The target is the benzoate 1,2-dioxygenase beta subunit from the pseudomallei group.

Target sequence: MKTIDLADIQAFLYRESRLLDDKAWDAWLDCYRADAVFWMPSWDDADALVTDPQREISLIYYPNRQGLEDRVFRIKTERSSATVPDTRTSHNIANVERESADGDVHTVRFNWHTLSYRYKTVSSYFGMSRYAIDFSGDAPKIVSKYVVLKNDYINQLIDIYHI

Starting minibinder sequence: QELRVYGYVLSPKQAINLNDSQEAIERAEDREATFREIYDFYSEYLEPGQRKRLKRILERAARRKR

A model of the two together, with the target as the first chain:
């Protein structure tokens, strides 16, 4: 069992965010274990987060990395079009806390906000995330990415590179 | 079981992915038909109360200006 401190966790989180901002899609995908769950639930009509992605609506839910790979492929295809301007993003992570550890898998939470620029307009997205990160191998791998978007979810299209 | 619309592949095992569903509708030439196809595909997997939520959300995507 490796000794992992908060600085190791922060370095990984900062790298994962930088890879999105730099549009380093393949390196970003490599931050994820092949079976990683990626989940951003929706807020229901009673202002509560849904709890069952199999029976309730999510903004994004992928039960393994294949969905992220498919989304990256679509992003790359769209970037080849001269008529679609690129989105510029800046991810900001704060208040990182380790909630638990189970062997080499550490569960951490943090607050985030992302500024996004497209069509001469700045948009902001913010919330909290909970990651389960496997430190057992040569490099850390995300096993679970749970994202709470605190903006009103339904009136804004949001993508994997905003979170 | 999969539904393929406008280059998107929707699957019950990937759960109800609202982001991909809304994008498929927004890109569709016939948004109303695409909305109904996605709604019908997912509705059998949803809890009873969630069907109305899905319909409302996808209708809004179909009406969003381009």
């Amino acid at each position: 069992m490796k000794t992992i401190d908060l600085a190791d966790i922060q370095a990984f989180l900062y790298r994962e965010s930088r890879l999105l901002d730099d549009k380093a899609w393949d390196a970003w995908l490599d931050c994820y274990r092949a079976d990683a769950v990626f989940w951003m639930p929706s807020w229901d009509d009673a202002d509560a987060l849904v709890t069952d992605p199999q029976r309730e609506i999510s903004l994004i839910y992928y039960p393994n990395r294949q969905g992220l790979e498919d989304r990256v492929f679509r992003i790359k295809t769209e970037r080849s079009s001269a008529t679609v301007p690129d989105t510029r993003t800046s991810h900001n992570i704060a208040n990182v806390e380790r909630e638990s550890a189970d062997g080499d898998v550490h569960t951490v939470r943090f607050n985030w906000h992302t500024l996004s620029y497209r069509y001469k307009t700045v948009s902001s997205y913010f919330g909290m995330s909970r990651y389960a990160i496997d430190f057992s191998g040569d490099a850390p791998k995300i096993v679970s990415k749970y994202v709470v978007l605190k903006n009103d979810y339904i009136n804004q299209l949001i993508d994997i590179y905003h979170i | 079981q999969e539904l393929r619309v406008y280059g998107y592949v929707l699957s019950p095992k990937q759960a109800i992915n609202l982001n991909d569903s809304q994008e498929a509708i927004e890109r569709a030439e016939d948004r109303e038909a695409t909305f109904r196809e996605i709604y019908d595909f997912y509705s059998e997997y949803l809890e009873p109360g969630q069907r109305k939520r899905l319909k409302r959300i996808l209708e809004r995507a179909a009406r969003r200006k381009r």

Every structure and outcome described here comes from a model's prediction, and none has been measured in an experiment.

In the first trial, N19T is predicted to be advantageous over the starting design. Position 19 lies in the binder's first helix and keeps its backbone hydrogen bond with target L59. Asparagine also bonds to the backbone of target I158, whereas threonine bonds to that of L59 and rests against target I60. Its hydroxyl and methyl groups plausibly suit a strand edge with both polar and nonpolar partners. This variant becomes the reference, the best design so far, on which the next mutations are made and judged.

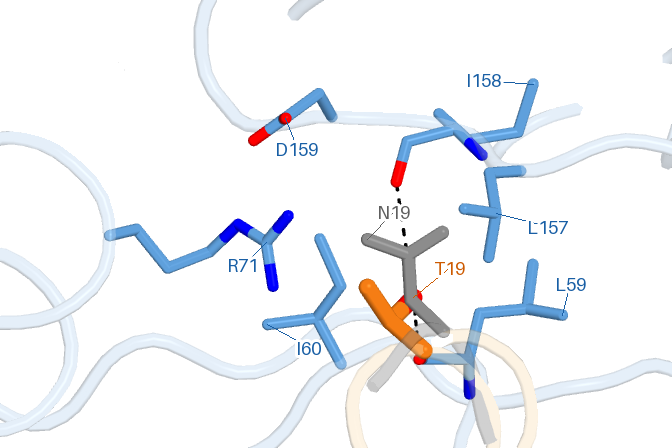
N19T near target L59, I60 and I158, with the old side chain gray, the new one orange and target residues blue. Each close-up shows one of several predicted models, with close polar atoms joined by dashes; a bond that most other predictions lack is treated as absent in the text.

L18A+L46F+R53K is predicted to be damaging and is discarded. The variant cannot be placed reliably, so only the old contacts offer clues. Binder L18 packs against target I57 and L59, while loop residue L46 makes little contact. Binder R53, in the third helix, hydrogen-bonds to target S42 and the W43 backbone and pairs with D45. Alanine offers less nonpolar surface and lysine fewer hydrogen-bond donors, so either loss could contribute.

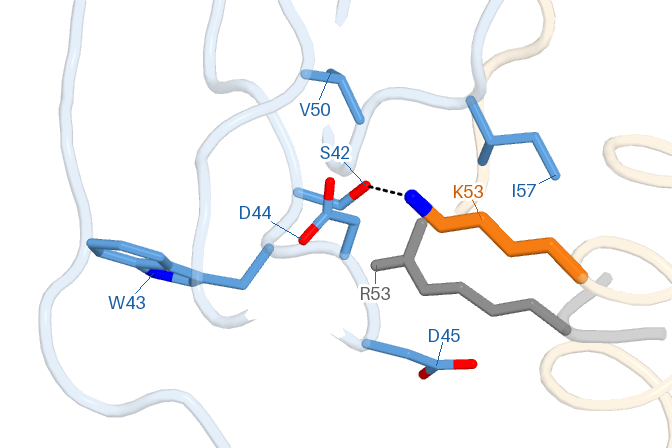
R53K beside target S42, W43, D44 and D45.

For Y8F+T19Q, the prediction is strongly damaging, and the reference stands. No dependable binding mode emerges. Phenylalanine retains the ring that binder strand residue Y8 lays against target R74, but lacks its hydroxyl. Glutamine may be too long to reproduce threonine's fit against target L59 and I60, although the two effects cannot be separated.

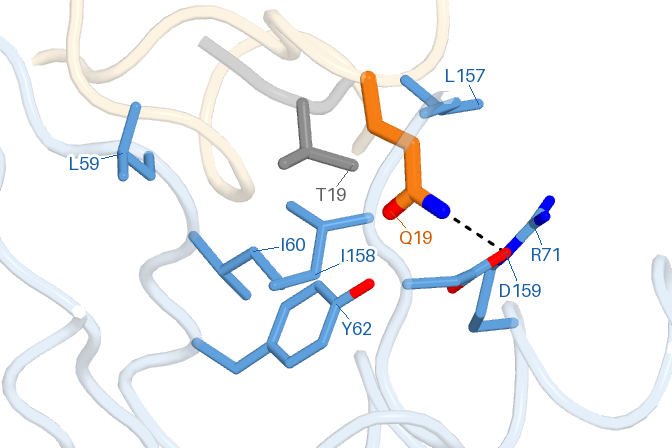
T19Q with target L59, I60 and I158.

Q14L+E23L+E26R is also predicted to be strongly damaging and is dropped. In the reference, binder loop residue Q14 touches target P63, while E23 and E26 in the first helix lie against target L157. E23 also forms a salt bridge with target R71. The variant's placement is uncertain, but removing two acids and adding an arginine plausibly makes the helix a poorer match for target R71 and R74.

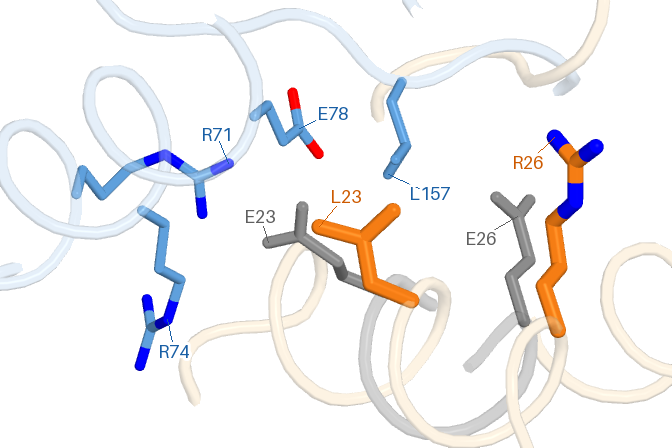
E23L+E26R, laid onto the earlier design's pose, near target R71, R74, E78 and L157.

Q50N+R60A is predicted to be tolerated, with essentially no change, and is not adopted. Both mutations shorten side chains in the binder's third helix. Position 50 gives up most of its packing with target E56 and I57, and position 60 loses a hydrogen bond to target N155. These contacts appear dispensable here.

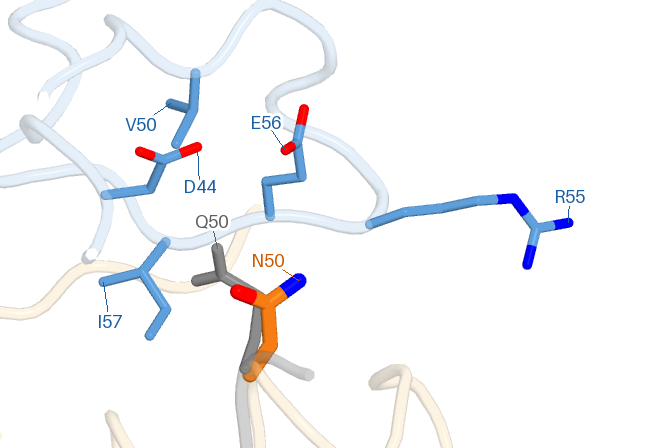
Q50N beside target R55, E56 and I57.

The next trial, K13L+Q22F, is predicted to be damaging and leaves the reference in place. Binder loop residue K13 bonds through its backbone to target Q54, and Q22 in the first helix rests on target L157. Phenylalanine might seem a natural partner for leucine, but the variant has no trustworthy pose, and the old contacts do not explain the result.

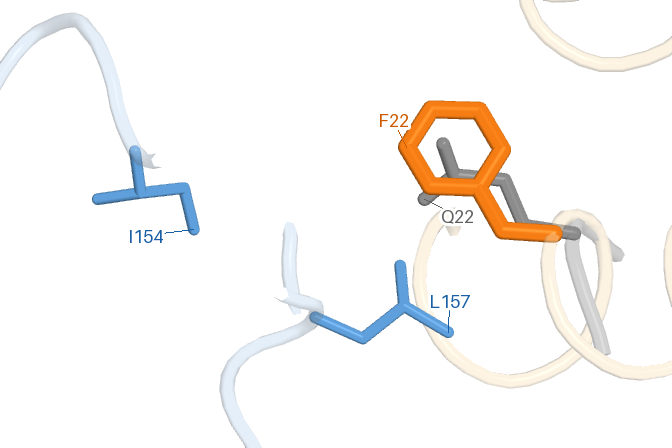
Q22F near target I154 and L157.

I16V+Y45F is predicted to be advantageous, and both mutations are carried forward. In the binder's loop, valine keeps the packing with target I57 and the backbone bond with S58, but gives up contacts with P53, R55 and E56. Position 45, in the second helix, only grazes the target with either ring. Elsewhere, binder L18 gains a backbone bond with target L59, and E23 a salt bridge with target R74. The benefit may come from this adjustment, though neither mutation can be credited alone.

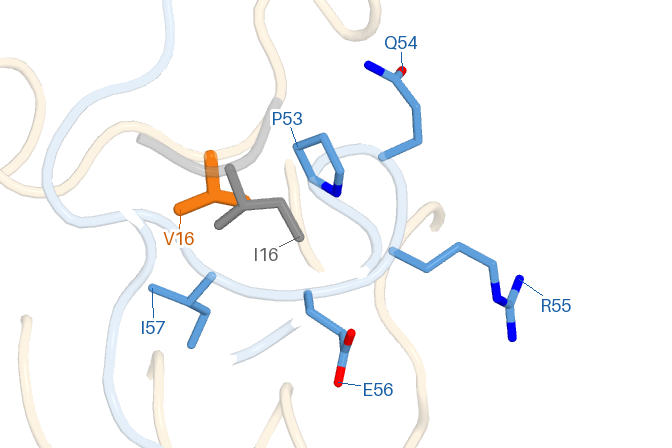
I16V alongside the target loop from P53 to I57.

With K13E+Q14R, the prediction is again advantageous, giving a new reference. Binder position 13 remains at the fringe of the interface. Its neighbour at 14 trades packing against target P63 for a salt bridge with target D70. The new charge pair may outweigh the polar contacts lost elsewhere, including the bridge from binder E23 to target R74.

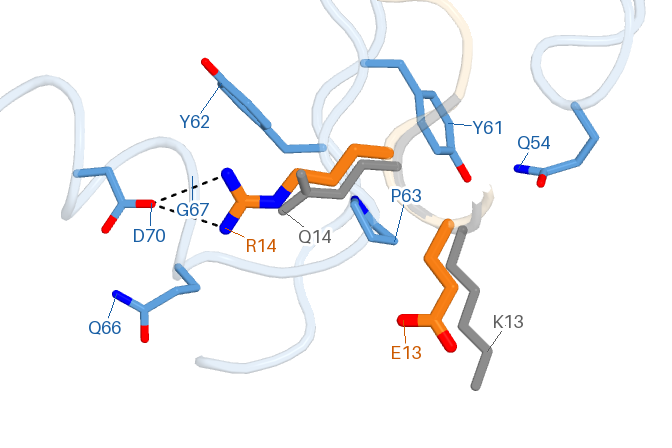
K13E+Q14R near target Q54, Y61, P63 and D70.

A15G+V16I+D20E is predicted to be strongly advantageous and becomes the reference. Glycine largely withdraws from target P53 and Y61, while the restored isoleucine spans target R55, E56 and I57. In the first helix, E20 keeps aspartate's hydrogen bond and packing with target Y62 but loses the salt bridges with R71 and R74. The backbones of binder G7 and E13 gain bonds to target R74 and Q54, respectively. Glycine's flexibility may let the loop settle better, but no mutation is isolated. Since opposite changes at position 16 have each accompanied an improvement, the other mutations probably matter.

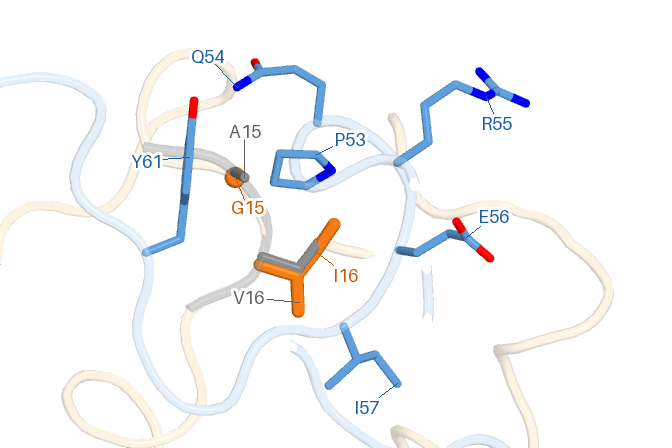
A15G+V16I beside target P53, R55, E56, I57 and Y61.

A strongly damaging effect is predicted for R14A+I16F, which is set aside. Alanine removes the salt bridge with target D70. Phenylalanine still meets target I57, but loses the packing with R55 and E56, and its backbone bonds to P53 instead of S58. The ring seems to disturb the loop's alignment just as a nearby charge pair disappears.

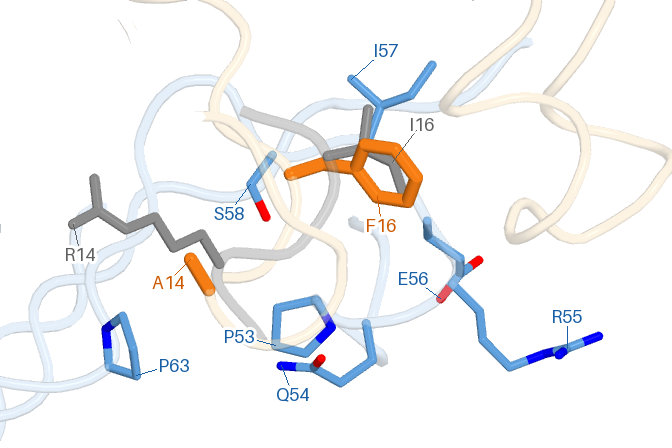
R14A+I16F with target P53, I57, S58 and P63.

I16F+Q22L is predicted to be damaging, so the reference holds. Leucine at 22 contacts target L157 as glutamine does. Phenylalanine now lies against target Q54 and R55, losing both the I57 packing and the S58 backbone bond. With binder R14 left unmutated, this strengthens the suspicion that position 16 accommodates a ring poorly.

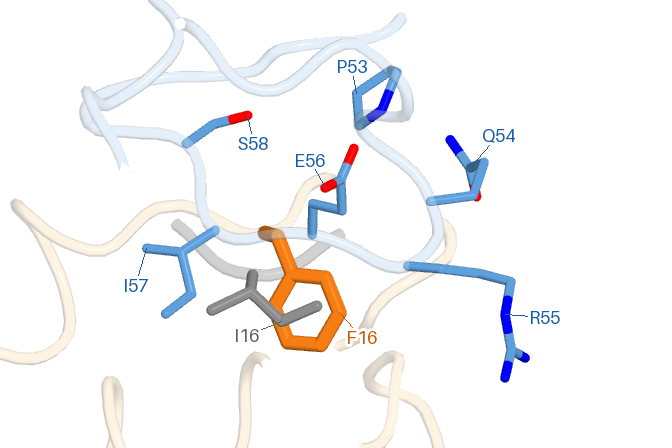
I16F along the target segment from P53 to S58.

R14N+G15A is predicted to be strongly damaging and is not kept. Short, neutral asparagine cannot form the salt bridge with target D70. Alanine regains packing with target P53 and Y61, but binder I16 loses its contact with target R55 and E56. Even a methyl group at 15 may thus cost its neighbour a better fit, although the lost charge could matter as well.

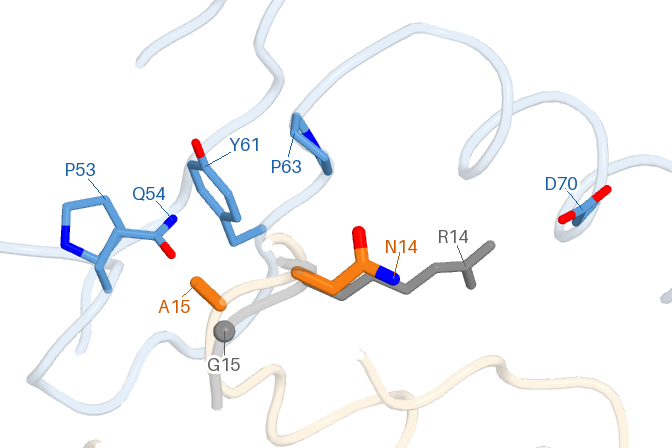
R14N+G15A near target P53, Y61, P63 and D70.

The prediction for G15F+I16Y+Q50S is likewise strongly damaging, and the reference is unchanged. Phenylalanine at 15 hardly engages the target. Tyrosine keeps the backbone bond with target S58 but turns to P53 and Q54, leaving R55, E56 and I57. Serine at 50 touches target I57 without glutamine's hydrogen bonds. Two adjacent rings probably fit this loop poorly.

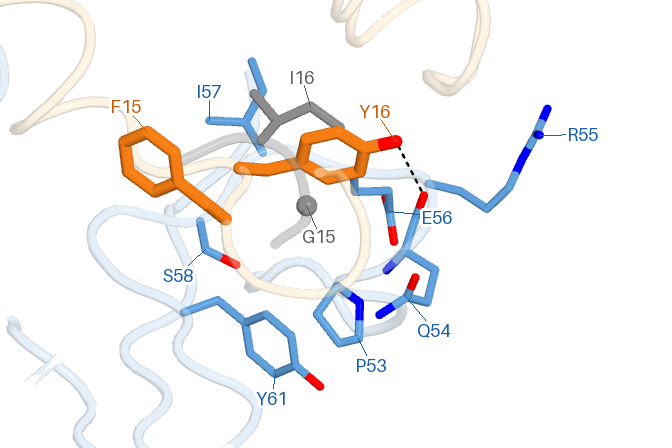
G15F+I16Y with target P53, Q54, S58 and Y61.

L10F+Q50N is predicted to be advantageous and is carried forward. Binder strand position 10 has no lasting target contact before or after, and asparagine at 50 gives up hydrogen bonds and most packing with target E56 and I57. Binder E20 gains a salt bridge with target R74, while binder R56 loses one with target D45. The contacts offer no clear explanation for the gain.

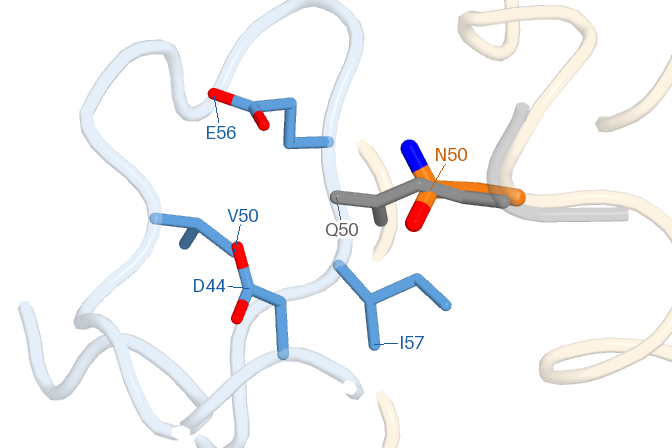
Q50N near target D44, V50, E56 and I57.

I16V+L46P is predicted to be strongly damaging and is rejected. Valine's backbone bonds to target Y61 instead of S58, and the packing along target R55 to I57 disappears. Proline at 46 meets target R55, but binder R53 leaves target I57. Because valine appeared in an earlier improvement, proline's backbone constraint is a plausible cause, though valine may behave differently beside G15.

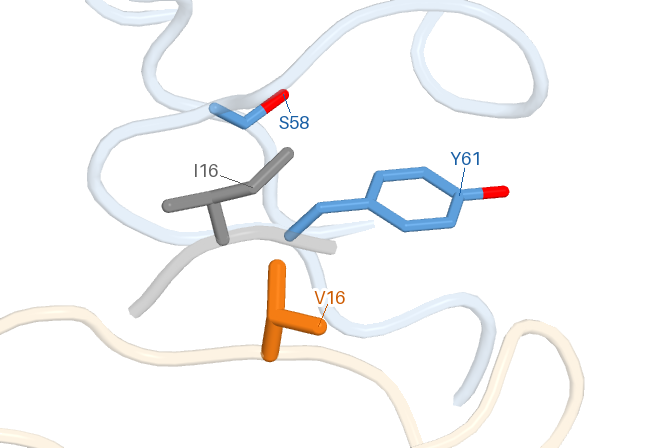
I16V near target S58 and Y61, with the old binder laid onto the new pose.

Q1E is predicted to be tolerated, making no appreciable difference, and the reference is retained. Neither residue at the binder's N-terminus holds a contact with the target, which fits a neutral result.

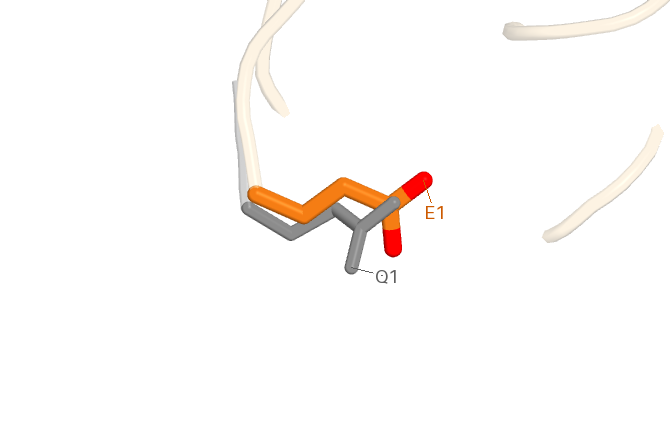
Q1E, with no target residue close enough to be drawn.

For E26Y+L46Y+E47W, the predicted effect is strongly damaging, and none of the mutations is kept. Position 26 loses target L157, and tyrosine at 46 only brushes target Q54. Tryptophan at loop position 47 still lies against target R55 but lacks glutamate's backbone bond to it. The binder shifts, and its I16 leaves target R55 and E56, suggesting that the original arrangement cannot accommodate these rings together.

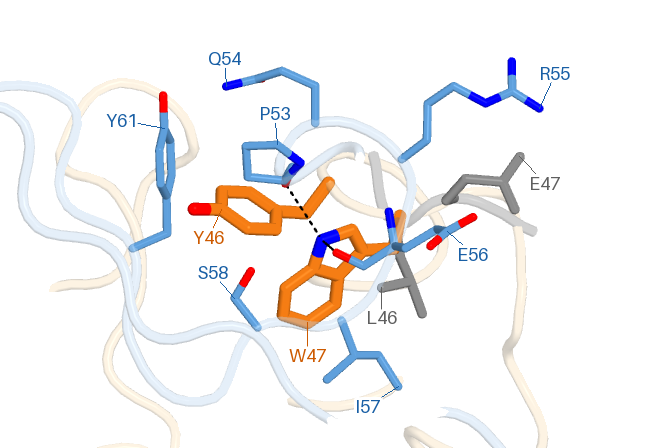
L46Y+E47W near target Q54, R55 and E56, with the old binder laid onto the new pose.

The best design overall is the reference established by L10F+Q50N. It differs from the start by L10F+K13E+Q14R+A15G+N19T+D20E+Y45F+Q50N, a combination predicted to be strongly advantageous, and its interface is modelled with confidence.

Final sequence: QELRVYGYVFSPERGINLTESQEAIERAEDREATFREIYDFYSEFLEPGNRKRLKRILERAARRKR

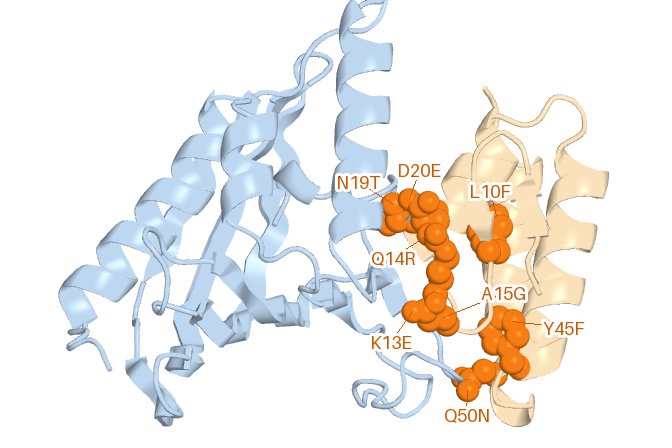
The whole final complex, with the target pale blue, the binder pale orange and side chains that differ from the start as orange spheres.

The predictions favor a binder that follows the target's loop and strand from R55 to Y62, with backbone hydrogen bonds from binder positions 16, 18, 19 and 47. Aliphatic side chains at 16 and 18, here isoleucine and leucine, join binder L54 in covering target I57. Threonine at 19 is the one improvement demonstrated in isolation. Acids at 20 and 23 complement target R71 and R74, and arginine at 53 supplies hydrogen bonds to target S42 and W43. Arginine at 14 and glycine at 15 are favored in combination, although the bridge to target D70 is absent from the final model.

The predictions disfavor aromatic residues at 16 and, on evidence from combined mutations only, added bulk at 15, rings or proline around 46 and 47, trimming L18, and removing the first helix's acids. Binder positions 1, 50 and 60 appear more forgiving.